# Mutating a nanobody against a Nitrospirota phosphatase-domain protein

Target, a tyrosine specific protein phosphatases domain-containing protein from a Nitrospirota bacterium (possibly one domain of it): MHPINEFLAVGNAQDAAKPAQFITVVLNVAAENEVAPPAGRAYTWIPFKEFAEADPVQLDEAVEWLEQREKGNRLIVCCRAGMGRSVSVAIAYLCLVKAMLYEEAVKLVSARRPGATPLPNLEATICFVKTLRDKRNGKT

Starting nanobody: QVQLVESGGGLVRTGGSLRLSCAASGSTSSIYSWKWYRQAPGLQREWIATIWDSGNVNYASSVEGRFTGSRENEETVYLYLNNLEPEDTAVYYCEVILYGTYELYWGQGTQVTVSS

Structure prediction before any mutation:
Amino acid sequence: MHPINEFLAVGNAQDAAKPAQFITVVLNVAAENEVAPPAGRAYTWIPFKEFAEADPVQLDEAVEWLEQREKGNRLIVCCRAGMGRSVSVAIAYLCLVKAMLYEEAVKLVSARRPGATPLPNLEATICFVKTLRDKRNGKT
Amino acid sequence: QVQLVESGGGLVRTGGSLRLSCAASGSTSSIYSWKWYRQAPGLQREWIATIWDSGNVNYASSVEGRFTGSRENEETVYLYLNNLEPEDTAVYYCEVILYGTYELYWGQGTQVTVSS
């Protein structure tokens, strides 16, 4: 696994199945690799396709699910290799939750995870998620 | 275009249960996801659960293990609220997102009040 910051890491399929003991929250985004929930952790599966643009509704939910579980926890986002889908969710989290500029989020994640390859058109997908969230918050 | 009507809210004691319904009409064949939100007075709208067209359901941490979402058919979903606490008091809203266009529709909401 590769720590991105003090609470968030990215990982591969083995990290989803057998996370490190200090990891308390596991998000699996590999559509091809549903695993049994690791004991003693919060766990969910949101299946992203490998090498394709992230679906904005799935990306929005992945970030929301993690955000609600950030406080007091150590989070990991996992896909097959920990290079594409998991990295893309991590970048989206930094942008949507931590208000980081996209270029800065990509630089941080790429520095902490060598070989990071964000999914196609990720910046545009994140912008669309911001639009969905704004619509929800602007309506009562 | 889609119209949504939530129902099933009411007054219940702590520890009680309710079943909320969201009924859709109009162009319902394009519904991609059904989401439940709630809003307590003076607070921001809070995501509660998502029911995907696959039948898979994801939950907010605050309700996981107590609430259960299910899809009845292409036009109706339910949210079963169990072990209710006063903190669950809110207006509960249904949102749908359409496949392809990602258009959002909301219902009017249904009031849930949990008394101590």

The site was largely helical. The target offered a hydrophobic patch (Pro56, Val57, Phe128, Leu132), acidic residues (Asp55, Glu61), basic residues (Arg69, Lys135, Arg136) and a stretch of strand (Thr44, Trp45). The nanobody met these with all three complementarity-determining regions (CDRs) and part of its framework.

Every structure and outcome came from computational prediction, not measurement. All mutations were in the binder, and numbering runs sequentially along each chain, following no antibody scheme. The starting nanobody was the first working design.

## Design 1

Tryptophan in place of Tyr32 (CDR1) and valine in place of Glu95 (CDR3) came out far behind in the prediction. Tyr32 had hydrogen-bonded to target Asp55 and rested against Val57, while Glu95 had formed a salt bridge with target Arg136. The variant could not be placed reliably, so its contacts were unknown, and neither mutation could be singled out.

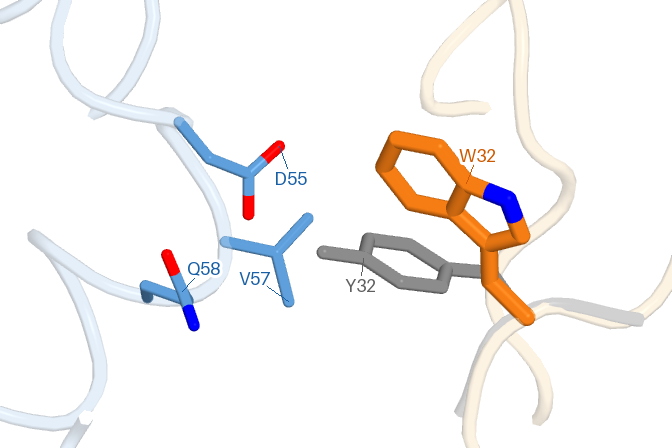
Tryptophan (orange) in place of Tyr32 (gray), overlaid on the earlier pose, with target Asp55, Val57 and Gln58 (blue). Only one of the repeated predictions is pictured each time, with dashes for its possible hydrogen bonds; only those that persist from model to model count as bonds in the text.

## Design 2

Asparagine in place of Lys35 (CDR1) and valine in place of Tyr102 (CDR3) were predicted to impair binding severely. Lys35 had paired with target Glu61. Tyr102 had hydrogen-bonded to target Asp55 while covering Pro56, Val57 and Phe128. The shorter side chains may have fallen short of these partners, but no dependable pose emerged to show it.

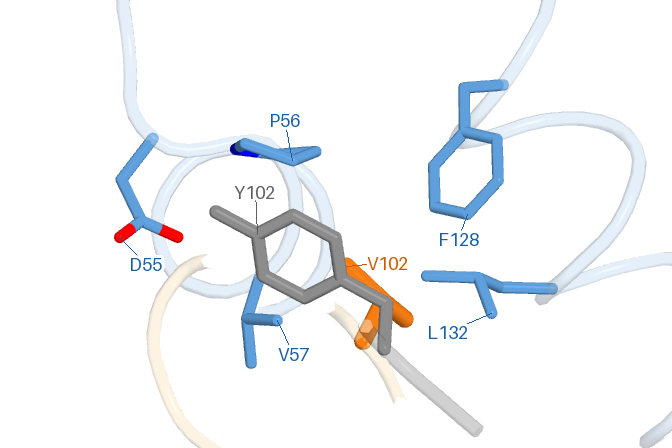
Valine in place of Tyr102, with target Asp55, Pro56, Val57 and Phe128.

## Design 3

This design combined phenylalanine in place of Tyr32, arginine in place of Lys35, isoleucine in place of Tyr59 (CDR2) and arginine in place of Tyr102. Predicted affinity was much lower. Both tyrosine hydrogen bonds to target Asp55 disappeared, and position 102 lost touch with target Val57. Binder Arg35 paired with target Asp60 instead of Glu61, while Ile59 kept the backbone bond to target Arg69. The losses at Asp55 were a plausible cause, though not an isolated one.

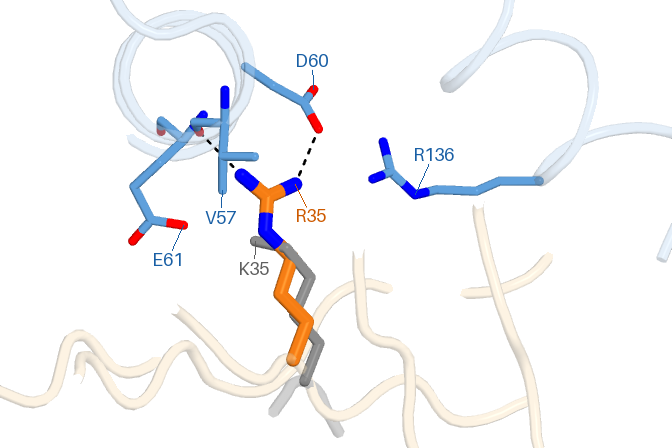
Arginine in place of Lys35, with target Val57, Asp60, Glu61 and Arg136.

## Design 4

Serine in place of Asn58 (CDR2) and methionine in place of Glu95 were predicted to destabilize the complex. Position 58 exchanged a hydrogen bond to target Thr44 for one to Glu61. Methionine lay against target Arg136 without a salt bridge, and binder Asn56 gained a bond to the backbone of target Trp45. Either mutation could have been responsible.

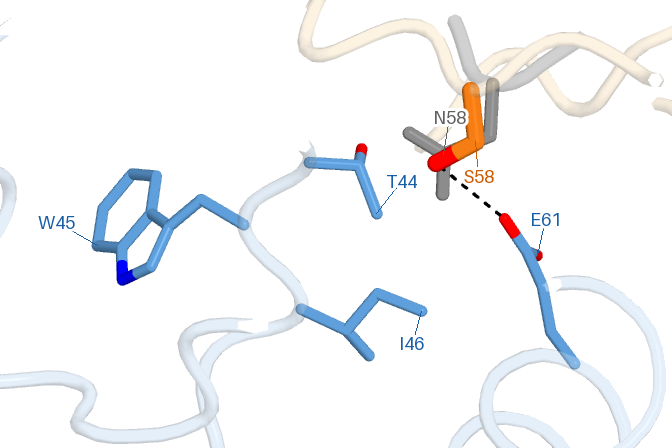
Serine in place of Asn58, with target Thr44, Trp45, Ile46 and Glu61.

## Design 5

With serine in place of Asn58 and leucine in place of Ile97 (CDR3), predicted affinity fell sharply. Serine bonded to target Glu64 rather than Thr44, and leucine met target Leu132 rather than Val57. Binder Trp47 also lost contact with target Glu61. These changes of partner suggested that the nanobody had shifted on the site.

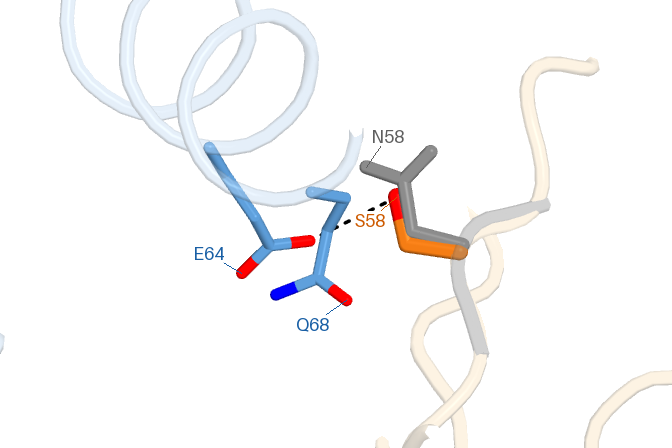
Serine in place of Asn58, the old binder overlaid on the new pose, with target Glu64 and Gln68.

## Design 6

Aspartate in place of Asn58 and tryptophan in place of Tyr59 finished far behind in the prediction, without a trustworthy pose. Asn58 had bonded to target Thr44 and touched Glu61, so a negative charge there may have been repelled. Tyr59 had bonded to target Arg69 through its backbone, which said little about tryptophan's effect.

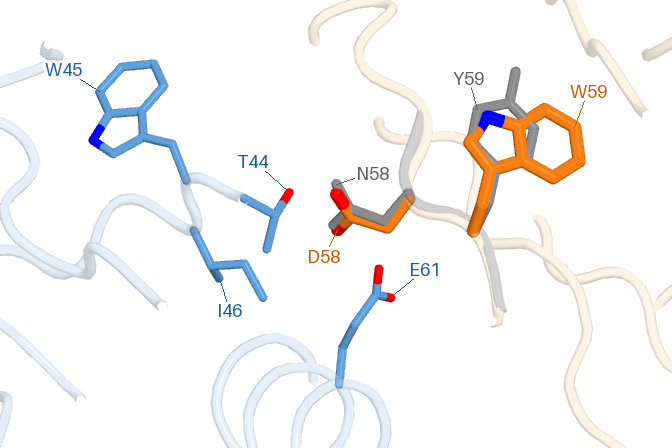
Aspartate and tryptophan in place of Asn58 and Tyr59, overlaid on the earlier pose, with target Thr44, Trp45, Ile46 and Glu61.

## Design 7

The mutations were isoleucine in place of Ser33 (CDR1), lysine in place of Thr50 (CDR2), tyrosine in place of Glu95 and tryptophan in place of Tyr102. Together they were predicted to impair binding greatly, and the pose was unresolved. Ser33 had only grazed target Val57, but the other three had made polar contacts with target Glu61, Arg136 and Asp55, respectively. Every replacement was larger, so crowding was one possible explanation.

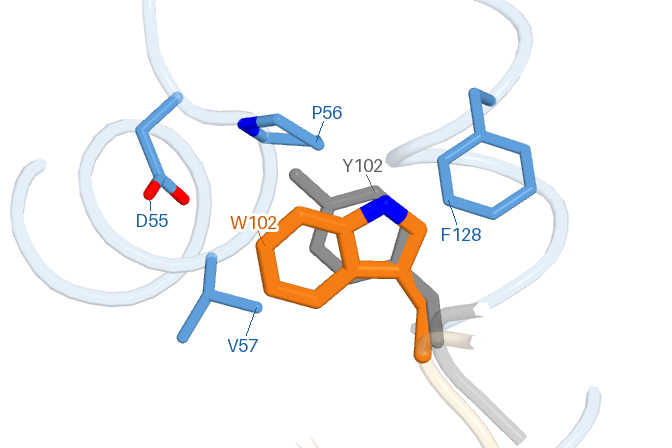
Tryptophan in place of Tyr102, with target Asp55, Pro56, Val57 and Phe128.

## Design 8

Leucine in place of Tyr102, alone, lowered predicted affinity. Leucine lost the bond to target Asp55 and the contact with Phe128, and merely brushed Pro56, Val57, Leu132 and Lys135. Hydrophobicity was apparently not enough: tyrosine offered both a broad ring for the patch and a hydroxyl for its acidic edge.

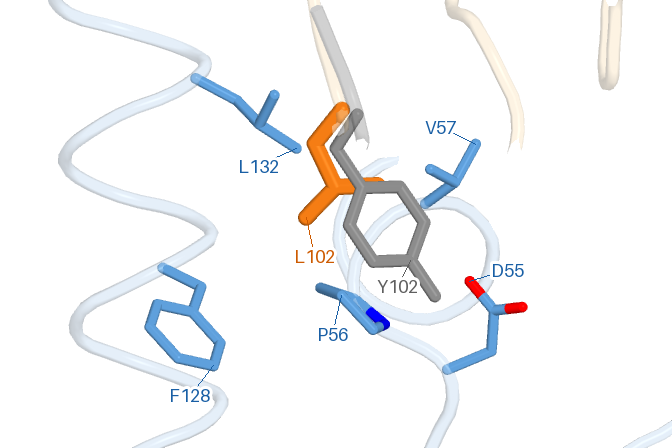
Leucine in place of Tyr102, with target Asp55, Pro56, Val57, Phe128 and Leu132.

## Design 9

Arginine in place of Asn56 (CDR2) came out ahead in the prediction and gave the new working design. Asparagine had scarcely reached target Trp45, whereas arginine hydrogen-bonded to its backbone and formed a salt bridge with Glu61. Binder Trp52 gained a hydrogen bond to that glutamate, although Lys35 lost its salt bridge and Trp47 its contact there. Binder Asn58 also settled against target Thr44. Closer engagement of the strand may have supplied the benefit.

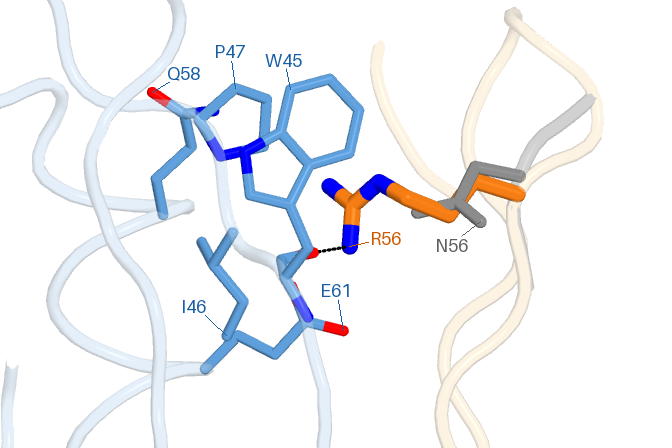
Arginine in place of Asn56, with target Trp45, Ile46, Pro47, Gln58 and Glu61.

## Design 10

Threonine in place of Ser33 and histidine in place of Tyr59 were predicted to improve binding, and both were carried forward. Position 33 still only skimmed target Val57, and position 59 kept its backbone bond to target Arg69. Elsewhere, the salt bridge with target Glu61 passed from binder Arg56 back to Lys35, and binder Ser61 leaned against target Gln68. The mutated residues' own contacts did not explain the gain.

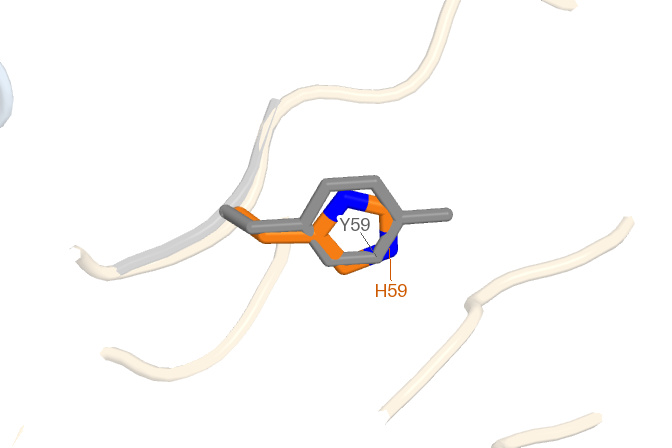
Histidine in place of Tyr59, with no target residue near enough to draw.

## Design 11

CDR2 received threonine in place of Ser54 and tyrosine in place of His59, and CDR3 arginine in place of Tyr99 and glutamate in place of Gly100. Predicted affinity was higher, and this became the working design. Only position 59 steadily touched the target, through its unchanged backbone bond.

Binder Arg45 gained a hydrogen bond to the backbone of target Arg136, and Tyr102 recovered its bond to target Asp55, which had lapsed. Binder Trp52 and Asn58 lost bonds to target Glu61, and Ser61 eased away from target Gln68. The benefit was probably indirect and could not be assigned to one mutation.

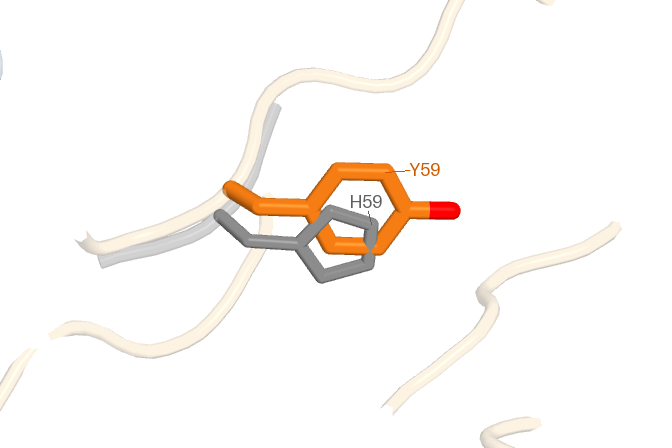
Tyrosine in place of His59, with no target residue near enough to draw.

## Design 12

Aspartate in place of Tyr102 was predicted to destabilize the complex. It kept contact with target Phe128 but lost Asp55, Pro56 and Val57, and binder Arg45 lost its bond to target Arg136. As with leucine, the missing ring and hydroxyl probably mattered, perhaps compounded by a negative charge near target Asp55.

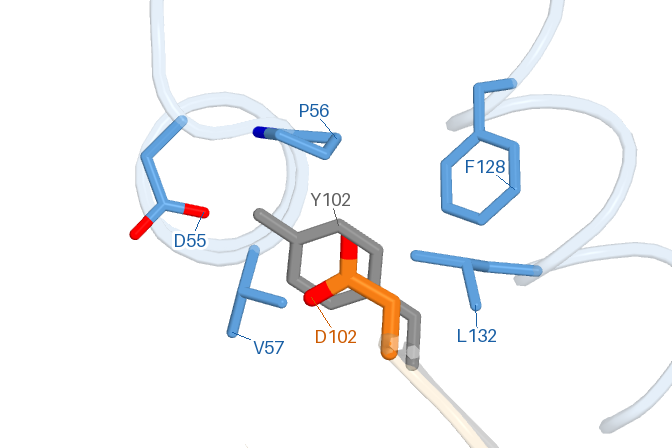
Aspartate in place of Tyr102, with target Asp55, Pro56, Val57 and Phe128.

## Design 13

Phenylalanine in place of Tyr32 and tryptophan in place of Leu104 (CDR3) gave much lower predicted affinity. Phenylalanine stayed against target Asp55 and Val57 but lacked the hydrogen-bonding hydroxyl. Tryptophan pressed on target Leu132 and Lys135, which leucine had hardly reached, and binder Arg45 again lost its bond. The missing hydroxyl, the added bulk or both may have been costly.

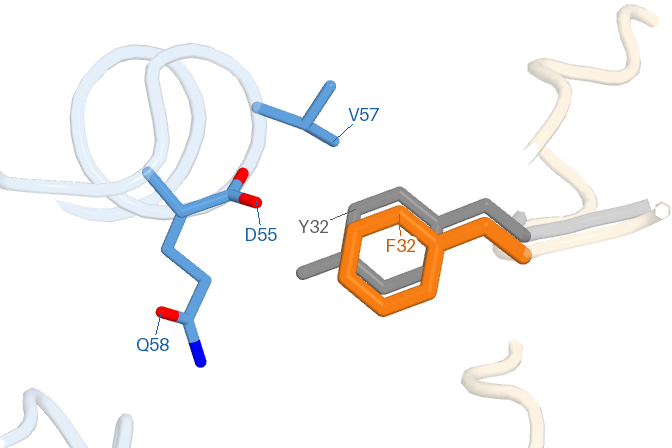
Phenylalanine in place of Tyr32, with target Asp55, Val57 and Gln58.

## Design 14

Tryptophan in place of Tyr32, this time alone, came out behind in the prediction. It preserved the bond to target Asp55 and the contact with Val57, and also reached Gln58. These contacts did not explain the decline, although binder Arg45 lost its bond to target Arg136, hinting that the larger ring altered the fit elsewhere.

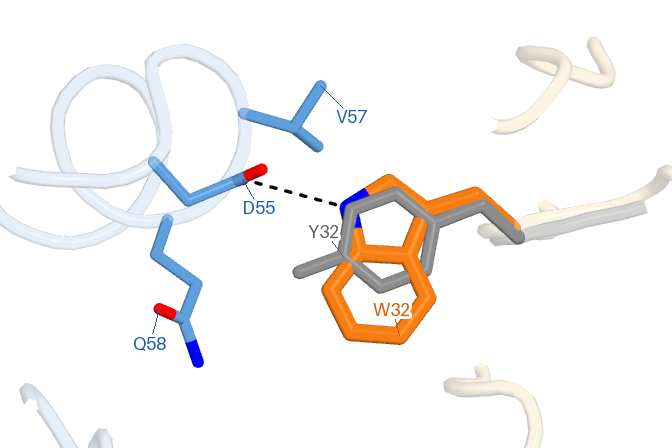
Tryptophan in place of Tyr32, with target Asp55, Val57 and Gln58.

## Design 15

Asparagine in place of Arg56 left predicted affinity about the same, and the working design kept arginine. The restored asparagine no longer rested against target Trp45 but did hydrogen-bond to its backbone. In this background, arginine's charge and length seemed dispensable, perhaps because either residue could now make that bond.

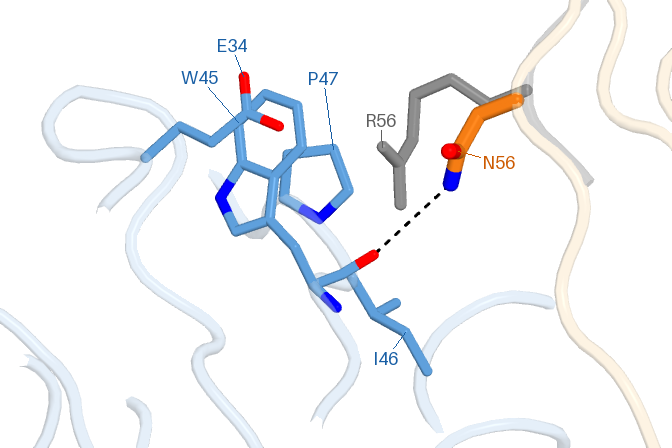
Asparagine in place of Arg56, with target Glu34, Trp45, Ile46 and Pro47.

## Design 16

Methionine in place of Leu104 came out roughly level in the prediction and was not kept. It made fuller contact than leucine with target Leu132, Lys135 and Arg136, and binder Asn58 gained a bond to target Glu61. The extra contacts apparently contributed little.

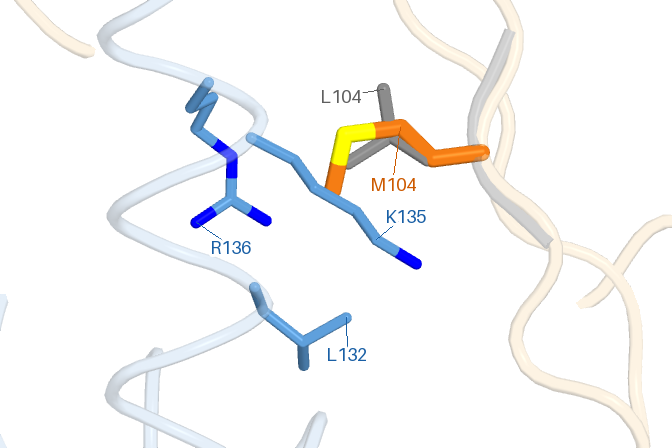
Methionine in place of Leu104, with target Leu132, Lys135 and Arg136.

## Design 17

With leucine in place of Glu95, predicted binding was essentially unchanged, and the working design stood. The salt bridge with target Arg136 gave way to packing against it, while binder Lys35 no longer sat close to that like charge. Binder Arg56 and Leu104 gained contacts with target Pro47 and Lys135, respectively. Added packing and reduced repulsion may have offset the lost charge pair.

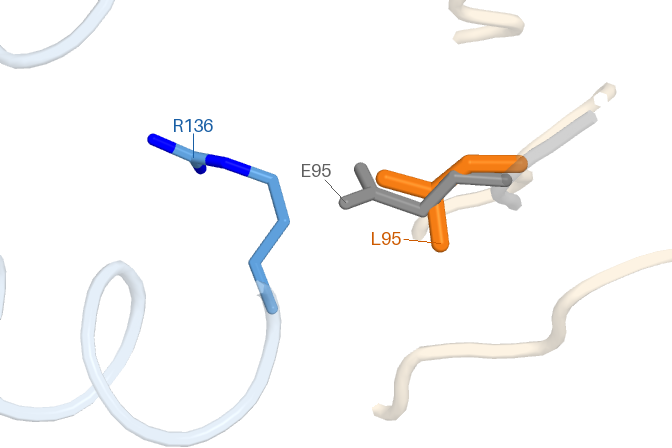
Leucine in place of Glu95, with target Arg136.

## The final design

Design 11 was the best overall, far ahead of the start in the prediction and with a confidently modelled interface. It differed from the start by carrying Thr33, Thr54, Arg56, Arg99 and Glu100.

Final nanobody: QVQLVESGGGLVRTGGSLRLSCAASGSTSSIYTWKWYRQAPGLQREWIATIWDTGRVNYASSVEGRFTGSRENEETVYLYLNNLEPEDTAVYYCEVILRETYELYWGQGTQVTVSS

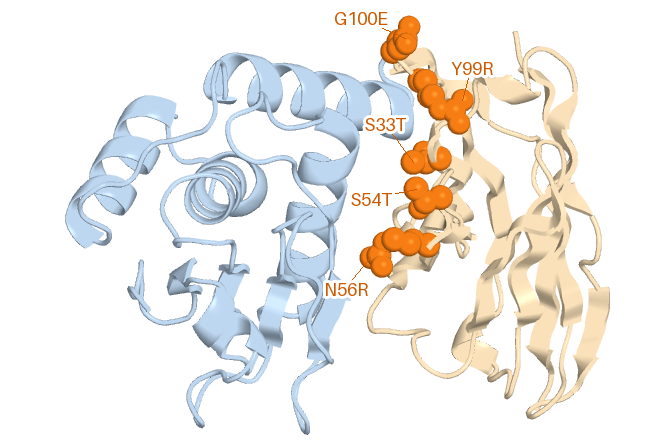
The final complex, with the target pale blue, the binder pale orange and side chains that differ from the start as orange spheres.

## What the target wants from a binder

The predictions favored tyrosine at binder positions 32 and 102, with both hydroxyls bonding to target Asp55 and the rings together covering Pro56, Val57 and Phe128. Tryptophan at 32 and leucine or aspartate at 102 were each disfavored alone.

The favored pose surrounded target Glu61 with a positive charge (binder Lys35), small polar side chains (Thr50, Asn58) and aromatic rings (Trp47, Trp52). Binder Asn58 also bonded to the target strand, as did either arginine or asparagine at 56. Designs replacing binder Lys35, Thr50, Asn58 or Ile97 all fell behind, though always with other mutations present.

The binder framework contributed too, untested by mutation: Tyr37, Arg45 and Trp106 met target Arg136, and binder Glu64 paired with target Arg69. Binder position 95 accepted glutamate or leucine, and 104 leucine or methionine. Overall, the predictions favored preserving the tyrosine pair and the polar network around target Glu61, and gave no reward for simply adding bulk.